Student: Which surface of the target does this antibody Fv cover?

Tutor: The target is the lipoyl-binding domain of glycine cleavage system H protein from Bacteroides thetaiotaomicron. The Fv covers several strands, their adjoining loops and a little of a helix, a surface that mixes acidic and hydrophobic side chains with a lysine. All structures and binding changes here come from computation, with nothing measured experimentally.

Student: The target sequence is: IAYVGITDYAQEQLGDIVFVDIPTVGETLEAGETFGTIEVVKTISDLFLPLAGEILEQNEALEENPELVNKDPYGEGWLIKMK

The starting Fv is: VH: QVQLPESGPRLVKPSETLSLTCSVSGESINNRRSLWTWIRQHPGKGLEWIGNIVAGVSPQYSPSLKTRLTISIDTSKNQFYLRLNSATAADTAVYYCARELRGPRTRDGPTIESVVWGQGTTVTVSS VL: DIVMTQSPLSLPVTPGEPASISCRSSQSLDRPGVYINLDWYLQKPGQSPQLLIYLVSNRASGVPDRFSGSGSGTYFTLKISRVEAEDVGVYYCMQYLNNSGTFGQGTKVEIK

Predicted starting complex, target first:
Amino acid sequence: IAYVGITDYAQEQLGDIVFVDIPTVGETLEAGETFGTIEVVKTISDLFLPLAGEILEQNEALEENPELVNKDPYGEGWLIKMK
Amino acid sequence: QVQLPESGPRLVKPSETLSLTCSVSGESINNRRSLWTWIRQHPGKGLEWIGNIVAGVSPQYSPSLKTRLTISIDTSKNQFYLRLNSATAADTAVYYCARELRGPRTRDGPTIESVVWGQGTTVTVSS
Amino acid sequence: DIVMTQSPLSLPVTPGEPASISCRSSQSLDRPGVYINLDWYLQKPGQSPQLLIYLVSNRASGVPDRFSGSGSGTYFTLKISRVEAEDVGVYYCMQYLNNSGTFGQGTKVEIK
């Protein structure tokens, strides 16, 4: 089981996260495939999977509190769990 | 149905503040999937983007207006606002508010669920 | 600011005829891993603008399939395969990059 998120550097470069969309829960993907998108105001970027595997869960807290990705990228700001 | 009536004074004197309200009905303005935008259209001219805001996030402003411009949200009143200080005749325009709602990502990529524009309000800046 | 230049500015058409409108940006809109925010709007006479195409090539809900968009880099095109009388109005492209939006100057489509 691994947690996937973005780095502190990446959240600083992106800016204030307003929305995270992970439509791939339950799917098995290859490394480098897009598993979701991340949005700052009106600008949308793909999230690329770092390792092949199955997407087990998304972080449900990000629906109401996407700023956790900015505030705590290595803790509460995780995006998915995978195996 | 989401509706976005714009309101405010129709005549503003030069050097005064142009203030407009967009009243949102049919949806809560406190929605991170919604992008709230001000646009204007000068007489006989095309569209000009003024700025936008997402609830809980700092607004973004047109560089040409940014030193005079404030955009804000009041979630308790379900409204968002435009304030443009030091008005001049060049600010005479029809002002629109708009909402772009982010839809879910599909196999073909990100989607927009809908975009709604207000009907526009004419503001004249004149002595 | 990124300047968006539309061509032509005026486009008289006969119903049933194809139409094409271009929009050129003063710099490339491409960014690695980032979706290109290039949208097309139509403002019919006496109405507020409406979205036709978003993210270069996606039709908005309710927009007929005779409308299509394409492009990358600095050059983008809106095509209408067969113009109908209800398609008259002013068409605008709009870009959003670097936290700032810019409209093109508009293309007036009218029946000749």
């Amino acid at each position: 089981i691994a947690y996937v998120g973005i780095t502190d550097y990446a959240q600083e470069q992106l800016g204030d996260i307003v929305f995270v969309d992970i439509p791939t829960v339950g799917e098995t993907l290859e490394a480098g495939e897009t598993f979701g998108t991340i949005e700052v105001v009106k600008t949308i970027s793909d999230l690329f999977l770092p390792l092949a595997g199955e997407i087990l869960e998304q972080n449900e807290a990000l629906e109401e509190n996407p700023e956790l990705v900015n505030k705590d990228p290595y803790g509460e700001g995780w995006l998915i769990k995978m195996k | 149905q989401v509706q976005l009536p714009e309101s405010g004074p129709r005549l503003v004197k030069p050097s005064e503040t142009l203030s407009l309200t967009c009243s949102v009905s049919g949806e809560s303005i406190n929605n991170r999937r919604s992008l709230w935008t001000w646009i204007r259209q000068h007489p006989g001219k095309g569209l000009e983007w003024i700025g936008n805001i997402v609830a809980g996030v700092s607004p973004q402003y047109s560089p040409s207006l940014k030193t005079r411009l404030t955009i804000s949200i009041d979630t308790s009143k379900n409204q968002f606002y435009l304030r443009l200080n030091s008005a001049t005749a060049a600010d005479t325009a029809v002002y629109y508010c708009a909402r772009e709602l982010r839809g879910p990502r599909t196999r073909d990529g990100p989607t927009i669920e809908s975009v709604v524009w207000g009907q526009g309000t004419t503001v004249t800046v004149s002595s | 600011d990124i300047v968006m230049t539309q061509s032509p500015l005026s486009l008289p058409v006969t119903p049933g005829e194809p139409a094409s409108i271009s929009c050129r940006s003063s710099q490339s809109l491409d960014r690695p891993g980032v979706y290109i925010n290039l949208d097309w709007y139509l403002q019919k006479p006496g109405q507020s603008p409406q979205l036709l195409i978003y993210l270069v090539s996606n039709r908005a809900s309710g927009v007929p399939d005779r409308f299509s968009g394409s492009g990358s880099g600095t050059y983008f095109t809106l095509k209408i395969s067969r113009v109908e009388a209800e398609d008259v109005g002013v068409y605008y492209c709009m870009q959003y990059l670097n936290n700032s939006g810019t409209f093109g100057q508009g293309t007036k489509v009218e029946i000749k």

Tutor: Binder residues carry HC or LC, for heavy or light chain, and the rest are the target's. Numbering is sequential along each chain. Each candidate is built on, and compared with, the best design so far, called the reference.

Student: What does HC Q60N in CDR-H2 do?

Tutor: Predicted affinity is higher, so this candidate becomes the reference. Both glutamine and the shorter asparagine only graze the target's Val41, which leaves the gain unexplained.

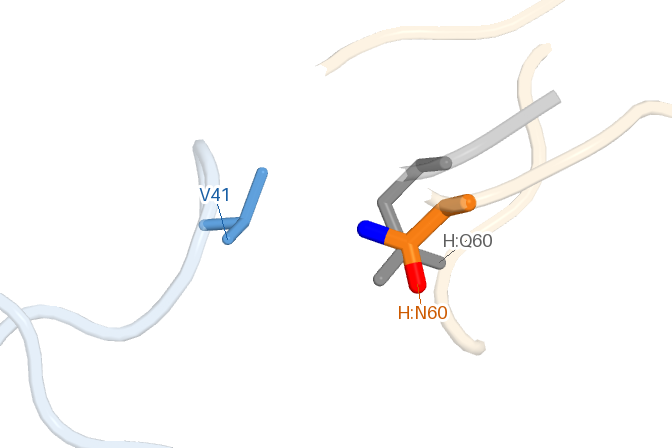
HC Q60N near Val41, with the old side chain in gray, the new one in orange and target residues in blue. The close-ups each come from a single predicted structure, whose polar contacts are dashed; the discussion ignores those that don't recur across predictions.

Student: And LC D39Y in CDR-L1?

Tutor: It is predicted to impair binding. The aspartate forms a salt bridge with the target's Lys42. Tyrosine lies against that lysine but cannot balance its charge, and LC Asn37 also stops packing there.

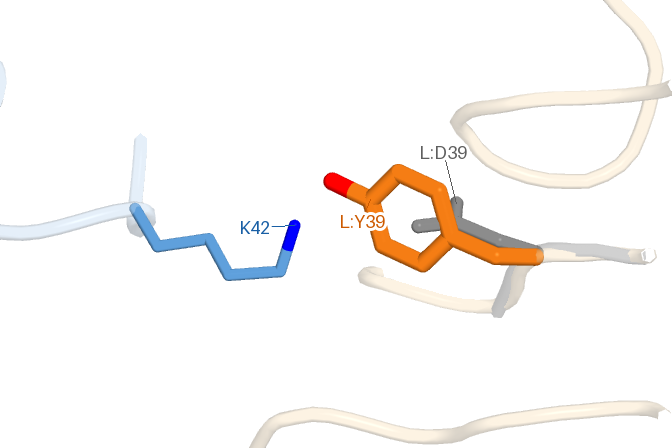
LC D39Y with the target's Lys42.

Student: How does HC R102Q in CDR-H3 fare?

Tutor: Predicted affinity is lower. The arginine rests against Glu39 and Ile44 and pairs its charge with Glu39. Glutamine hydrogen-bonds to Glu39 and touches Phe19, but that apparently does not make up for the salt bridge and the Ile44 contact.

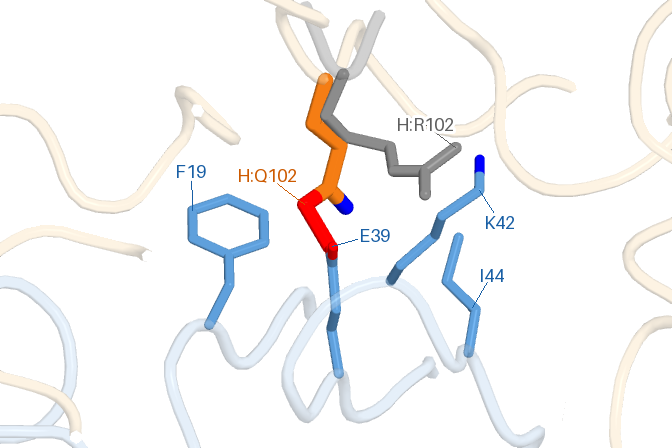
HC R102Q with the target's Phe19, Glu39, Lys42 and Ile44.

Student: What about LC G33E in CDR-L1?

Tutor: The mutation is predicted to be damaging. Glutamate keeps the glycine's backbone-to-backbone hydrogen bond with Asp46 and adds packing on Phe48. The cost may come from placing a negative charge near Asp46, or from losing glycine's conformational freedom.

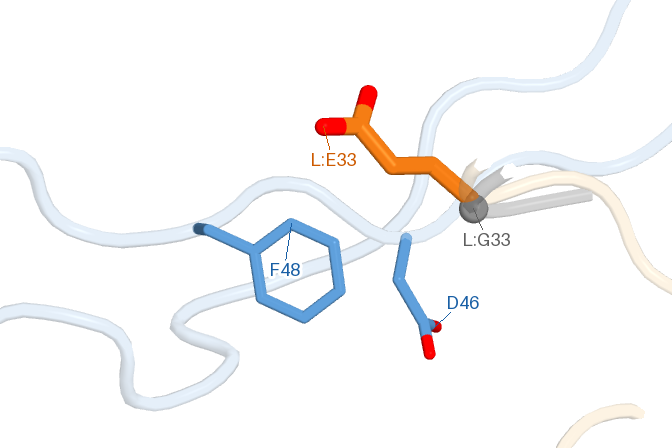
LC G33E with the target's Asp46 and Phe48.

Student: What happens with HC R32Y in CDR-H1?

Tutor: Predicted affinity drops. Arginine lies against Val18 and Pro66 and makes a salt bridge with Glu67 in the helix. Tyrosine packs against Phe19 instead, and the aromatic contact seems a poor exchange for those interactions.

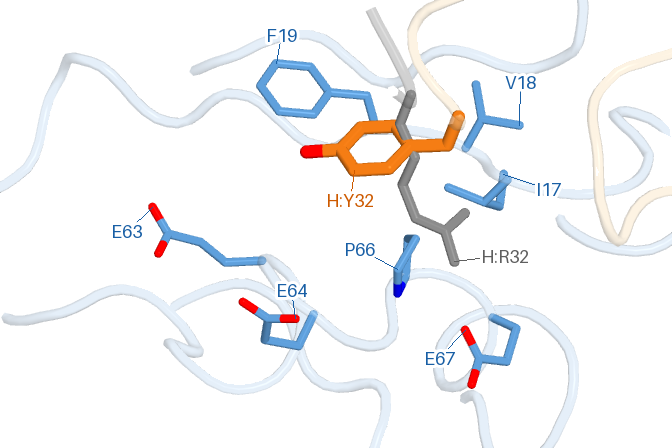
HC R32Y with the target's Val18, Phe19, Pro66 and Glu67.

Student: And LC D39N?

Tutor: This is predicted to impair binding severely. Asparagine is almost the same size as aspartate but neutral, and the salt bridge to Lys42 dwindles to a marginal contact. HC Arg102 also loses its packing on Ile44. Since tyrosine is unfavorable too, the negative charge is probably what matters.

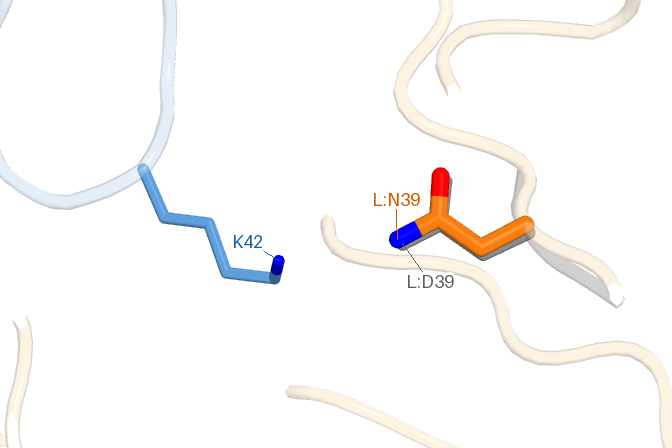
LC D39N with the target's Lys42.

Student: How about LC V34H in CDR-L1?

Tutor: Predicted affinity is lower. Valine only brushes Thr43, Ile44 and Ser45, whereas histidine packs against Thr43 and hydrogen-bonds to Ser45. These added contacts do not account for the decline.

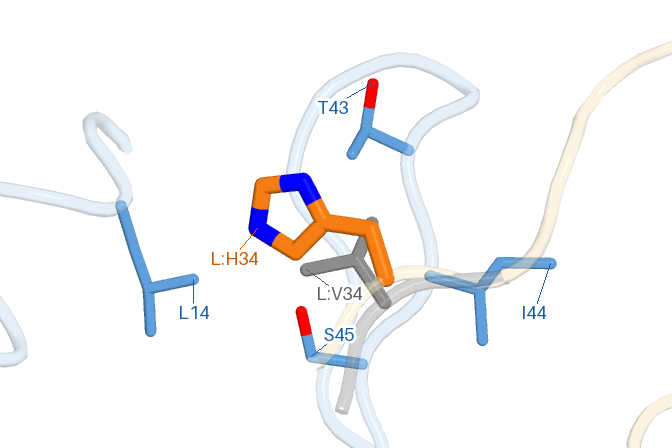
LC V34H with the target's Thr43, Ile44 and Ser45.

Student: What does HC V54F do in CDR-H2?

Tutor: It is predicted to be highly damaging. Both side chains pack against Val18 and Val41, and HC Leu35 even gains contact with Val41. No lost contact explains the result, though a large ring may fit poorly in a space suited to valine.

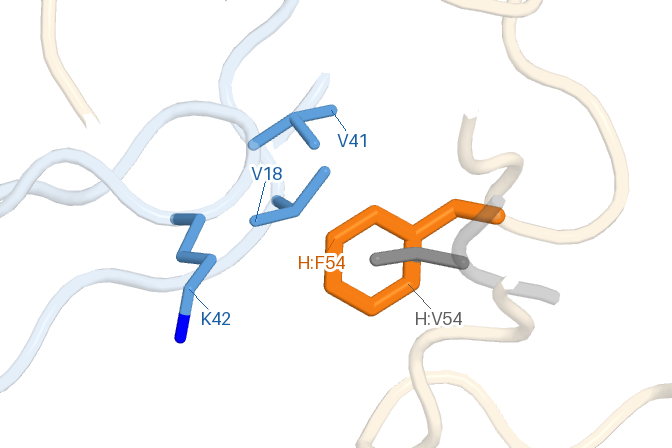
HC V54F with the target's Val18, Val41 and Lys42.

Student: And HC R105F in CDR-H3?

Tutor: It is predicted to be tolerated, with about the same affinity, so the reference stays. Arginine contacts Pro23 and Thr37 and forms a salt bridge with Asp46, while phenylalanine settles against Phe19 and Asp21. Either the new packing compensates or the arginine's contacts contribute little.

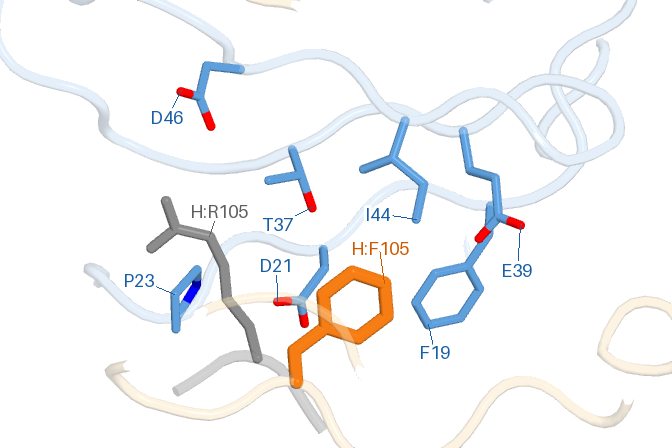
HC R105F with the target's Phe19, Asp21, Pro23, Thr37 and Asp46.

Student: What comes of LC N37Q in CDR-L1?

Tutor: Predicted affinity is essentially unchanged, and the reference keeps its asparagine. Both amides pack against Lys42 and hydrogen-bond to its backbone. The longer glutamine adds a further hydrogen bond to that lysine, with no evident benefit.

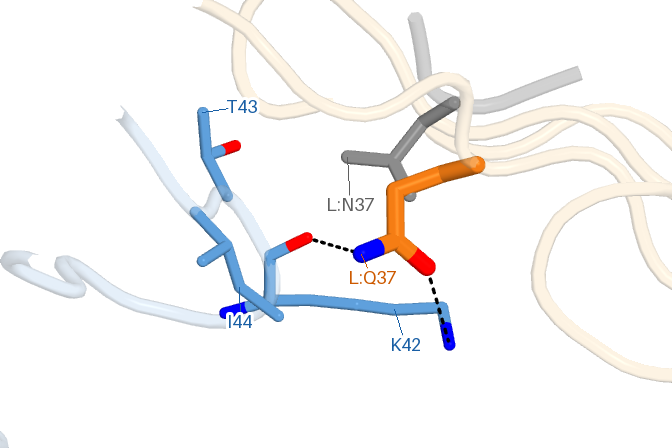
LC N37Q with the target's Lys42, Thr43 and Ile44.

Student: What about LC Y96V in CDR-L3?

Tutor: Predicted affinity is much lower. Valine still contacts Lys42, as tyrosine does, and HC Glu100 gains packing on that lysine. The contacts alone do not explain such a fall, but a broad ring plausibly covers the lysine's hydrocarbon stem better than valine can.

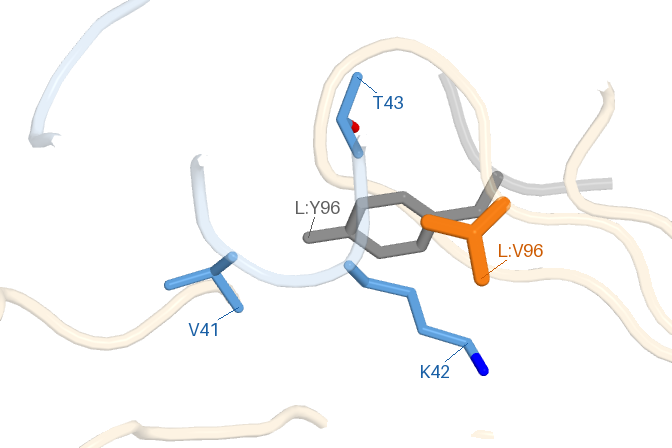
LC Y96V with the target's Val41, Lys42 and Thr43.

Student: How does HC T111R in CDR-H3 turn out?

Tutor: It is predicted to improve binding, and it joins HC Q60N in the reference. Neither threonine nor arginine makes a steady contact with the target. However, HC Arg33 in CDR-H1 gains a salt bridge with Asp21, so the benefit may be indirect, through the arrangement of the loops.

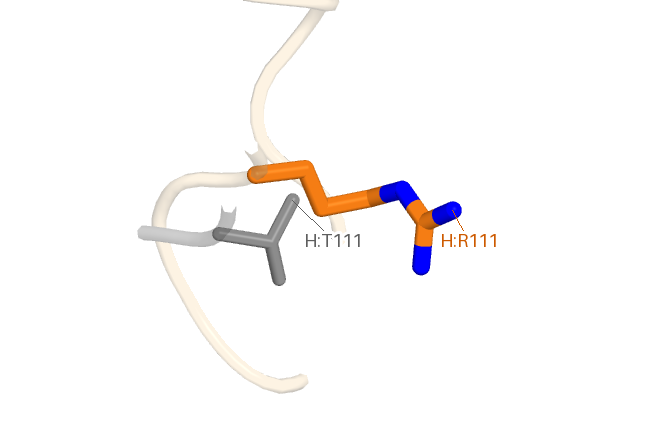
HC T111R, with no target residue near enough to be drawn.

Student: And HC R32I?

Tutor: The mutation is predicted to be damaging. Isoleucine hardly reaches Val18 and Pro66, where arginine packs, and it cannot form the salt bridge with Glu67. Together with the tyrosine result, this suggests that the site needs length and positive charge.

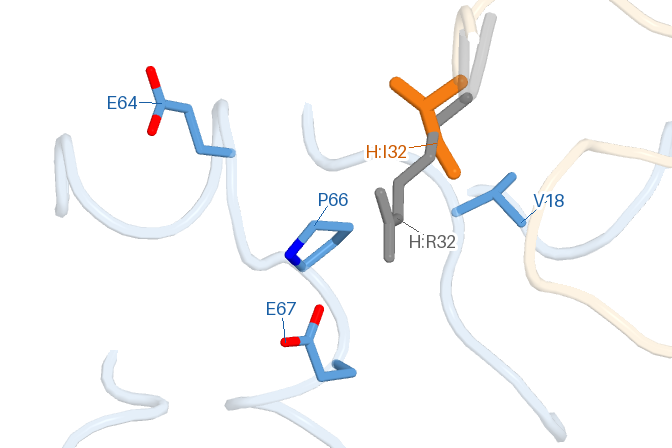
HC R32I with the target's Val18, Pro66 and Glu67.

Student: What does HC P110R do in CDR-H3?

Tutor: Predicted affinity falls. Proline rests on Ile44, while arginine finds no stable contact. Elsewhere, HC Arg33 loses its salt bridge with Asp21, HC Arg102 leaves Phe19, and HC Arg105 leaves Pro23. Such scattered losses suggest that the rigid proline helps hold the loop in place.

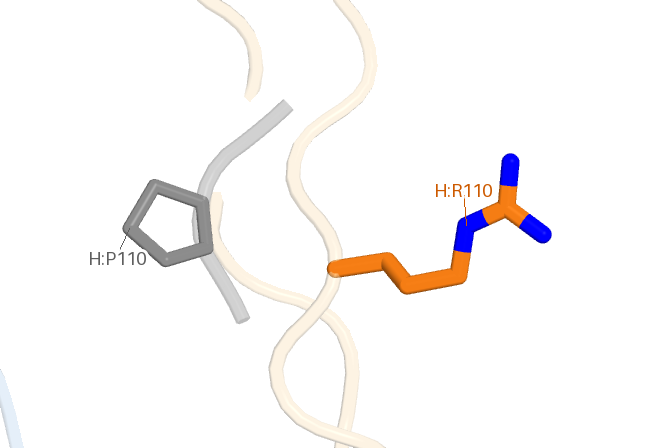
HC P110R, with the old binder laid onto the new pose and no target residue near enough to be drawn.

Student: How about HC R102N?

Tutor: It is predicted to impair binding. Like glutamine, asparagine touches Phe19 and hydrogen-bonds to Glu39, but lacks arginine's salt bridge and its packing on Glu39 and Ile44. A neutral amide of either length seems insufficient.

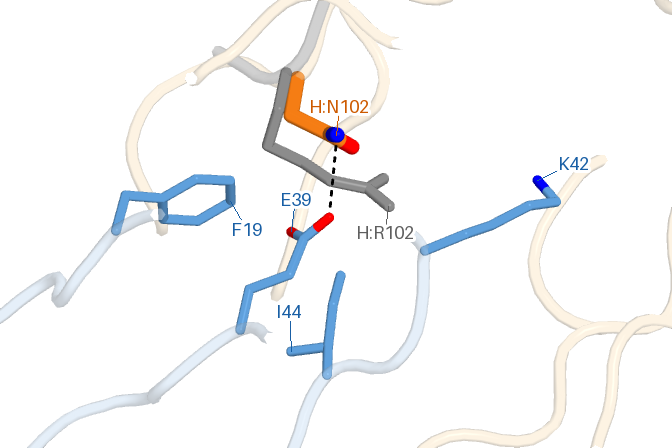
HC R102N with the target's Phe19, Glu39, Lys42 and Ile44.

Student: And HC P110E?

Tutor: Predicted affinity is lower. Glutamate gives up proline's contact with Ile44 and makes no lasting one of its own. LC Tyr35 gains packing on Thr37, but HC Arg32 comes away from Val18, and HC Arg105 stops packing on Asp21 and Pro23. With both charges unfavorable, losing proline is the likely common cause.

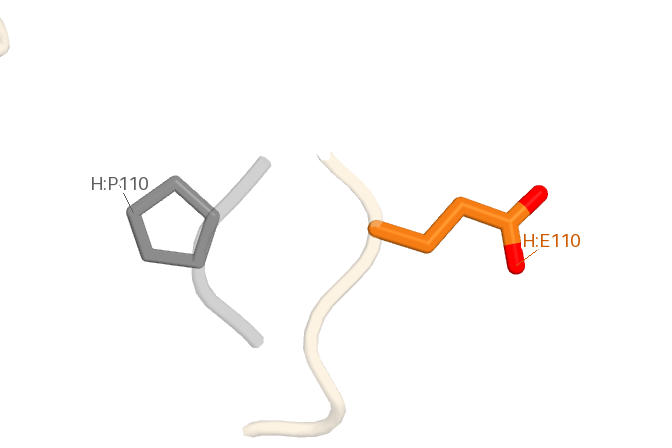
HC P110E, with the old binder laid onto the new pose and no target residue near enough to be drawn.

Student: What happens with LC Y96K?

Tutor: It is predicted to be very damaging. Tyrosine lies against Lys42, but the mutant complex is too uncertain for its contacts to be read. Removing the ring may be costly, as with valine, and a positive charge beside the target's lysine could add repulsion.

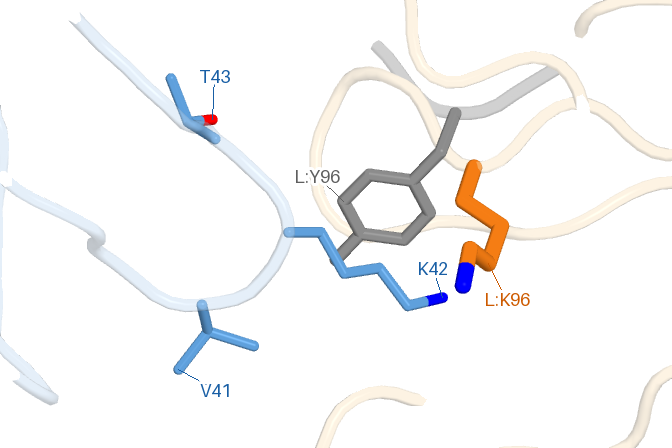
LC Y96K with the target's Val41, Lys42 and Thr43.

Student: And HC R105A?

Tutor: The mutation is predicted to be advantageous, and it enters the reference. Alanine retains the backbone hydrogen bond and packing with Asp21 while giving up Pro23 and Thr37. HC Arg107 now lies against Thr24 and Glu27, although HC Arg102 loses its packing on Glu39. As phenylalanine is also tolerated, arginine seems dispensable, and a small side chain may let the loop settle better.

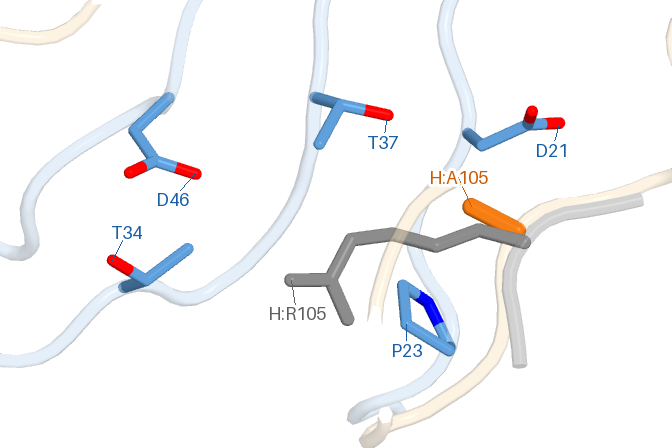
HC R105A with the target's Asp21, Pro23, Thr37 and Asp46.

Student: Which design is best overall?

Tutor: The one carrying HC Q60N, T111R and R105A. Its predicted affinity is far higher than that of the starting Fv, and its interface is modelled with confidence.

Its sequence is: VH: QVQLPESGPRLVKPSETLSLTCSVSGESINNRRSLWTWIRQHPGKGLEWIGNIVAGVSPNYSPSLKTRLTISIDTSKNQFYLRLNSATAADTAVYYCARELRGPATRDGPRIESVVWGQGTTVTVSS VL: DIVMTQSPLSLPVTPGEPASISCRSSQSLDRPGVYINLDWYLQKPGQSPQLLIYLVSNRASGVPDRFSGSGSGTYFTLKISRVEAEDVGVYYCMQYLNNSGTFGQGTKVEIK

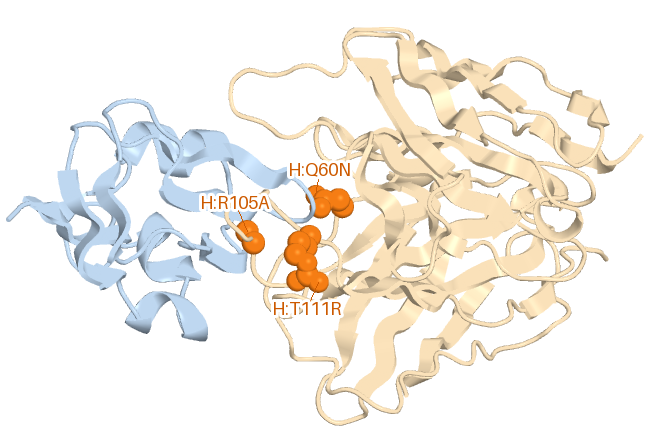
The final complex, with the target in pale blue, the binder in pale orange and the side chains that differ from the start as orange spheres.

Student: So what does this target want from a binder?

Tutor: Above all, the predictions favor surrounding the target's Lys42 with a negative charge at LC 39, an aromatic ring at LC 96 and an amide at LC 37. HC Glu100 and HC Leu35 complete that pocket, while LC Gly33 and LC Tyr35 pair with the backbone of Asp46 and Ile44. Of these last four, only the glycine is tested.

They also favor arginines at HC 32 and HC 102, facing Glu67 and Glu39, a compact valine at HC 54 against Val18 and Val41, and proline at HC 110 against Ile44. Alanine suits HC 105, while asparagine at HC 60 and arginine at HC 111 help with little or no direct contact. In the final model, HC Arg33 and HC Arg107 also form salt bridges with Asp21 and Glu27.

The changes to avoid are neutralizing LC Asp39, removing the ring of LC Tyr96, adding bulk at HC 54, and replacing HC Arg32, Arg102 or Pro110. Extra contacts, such as those from glutamate at LC 33 or histidine at LC 34, do not by themselves raise predicted affinity.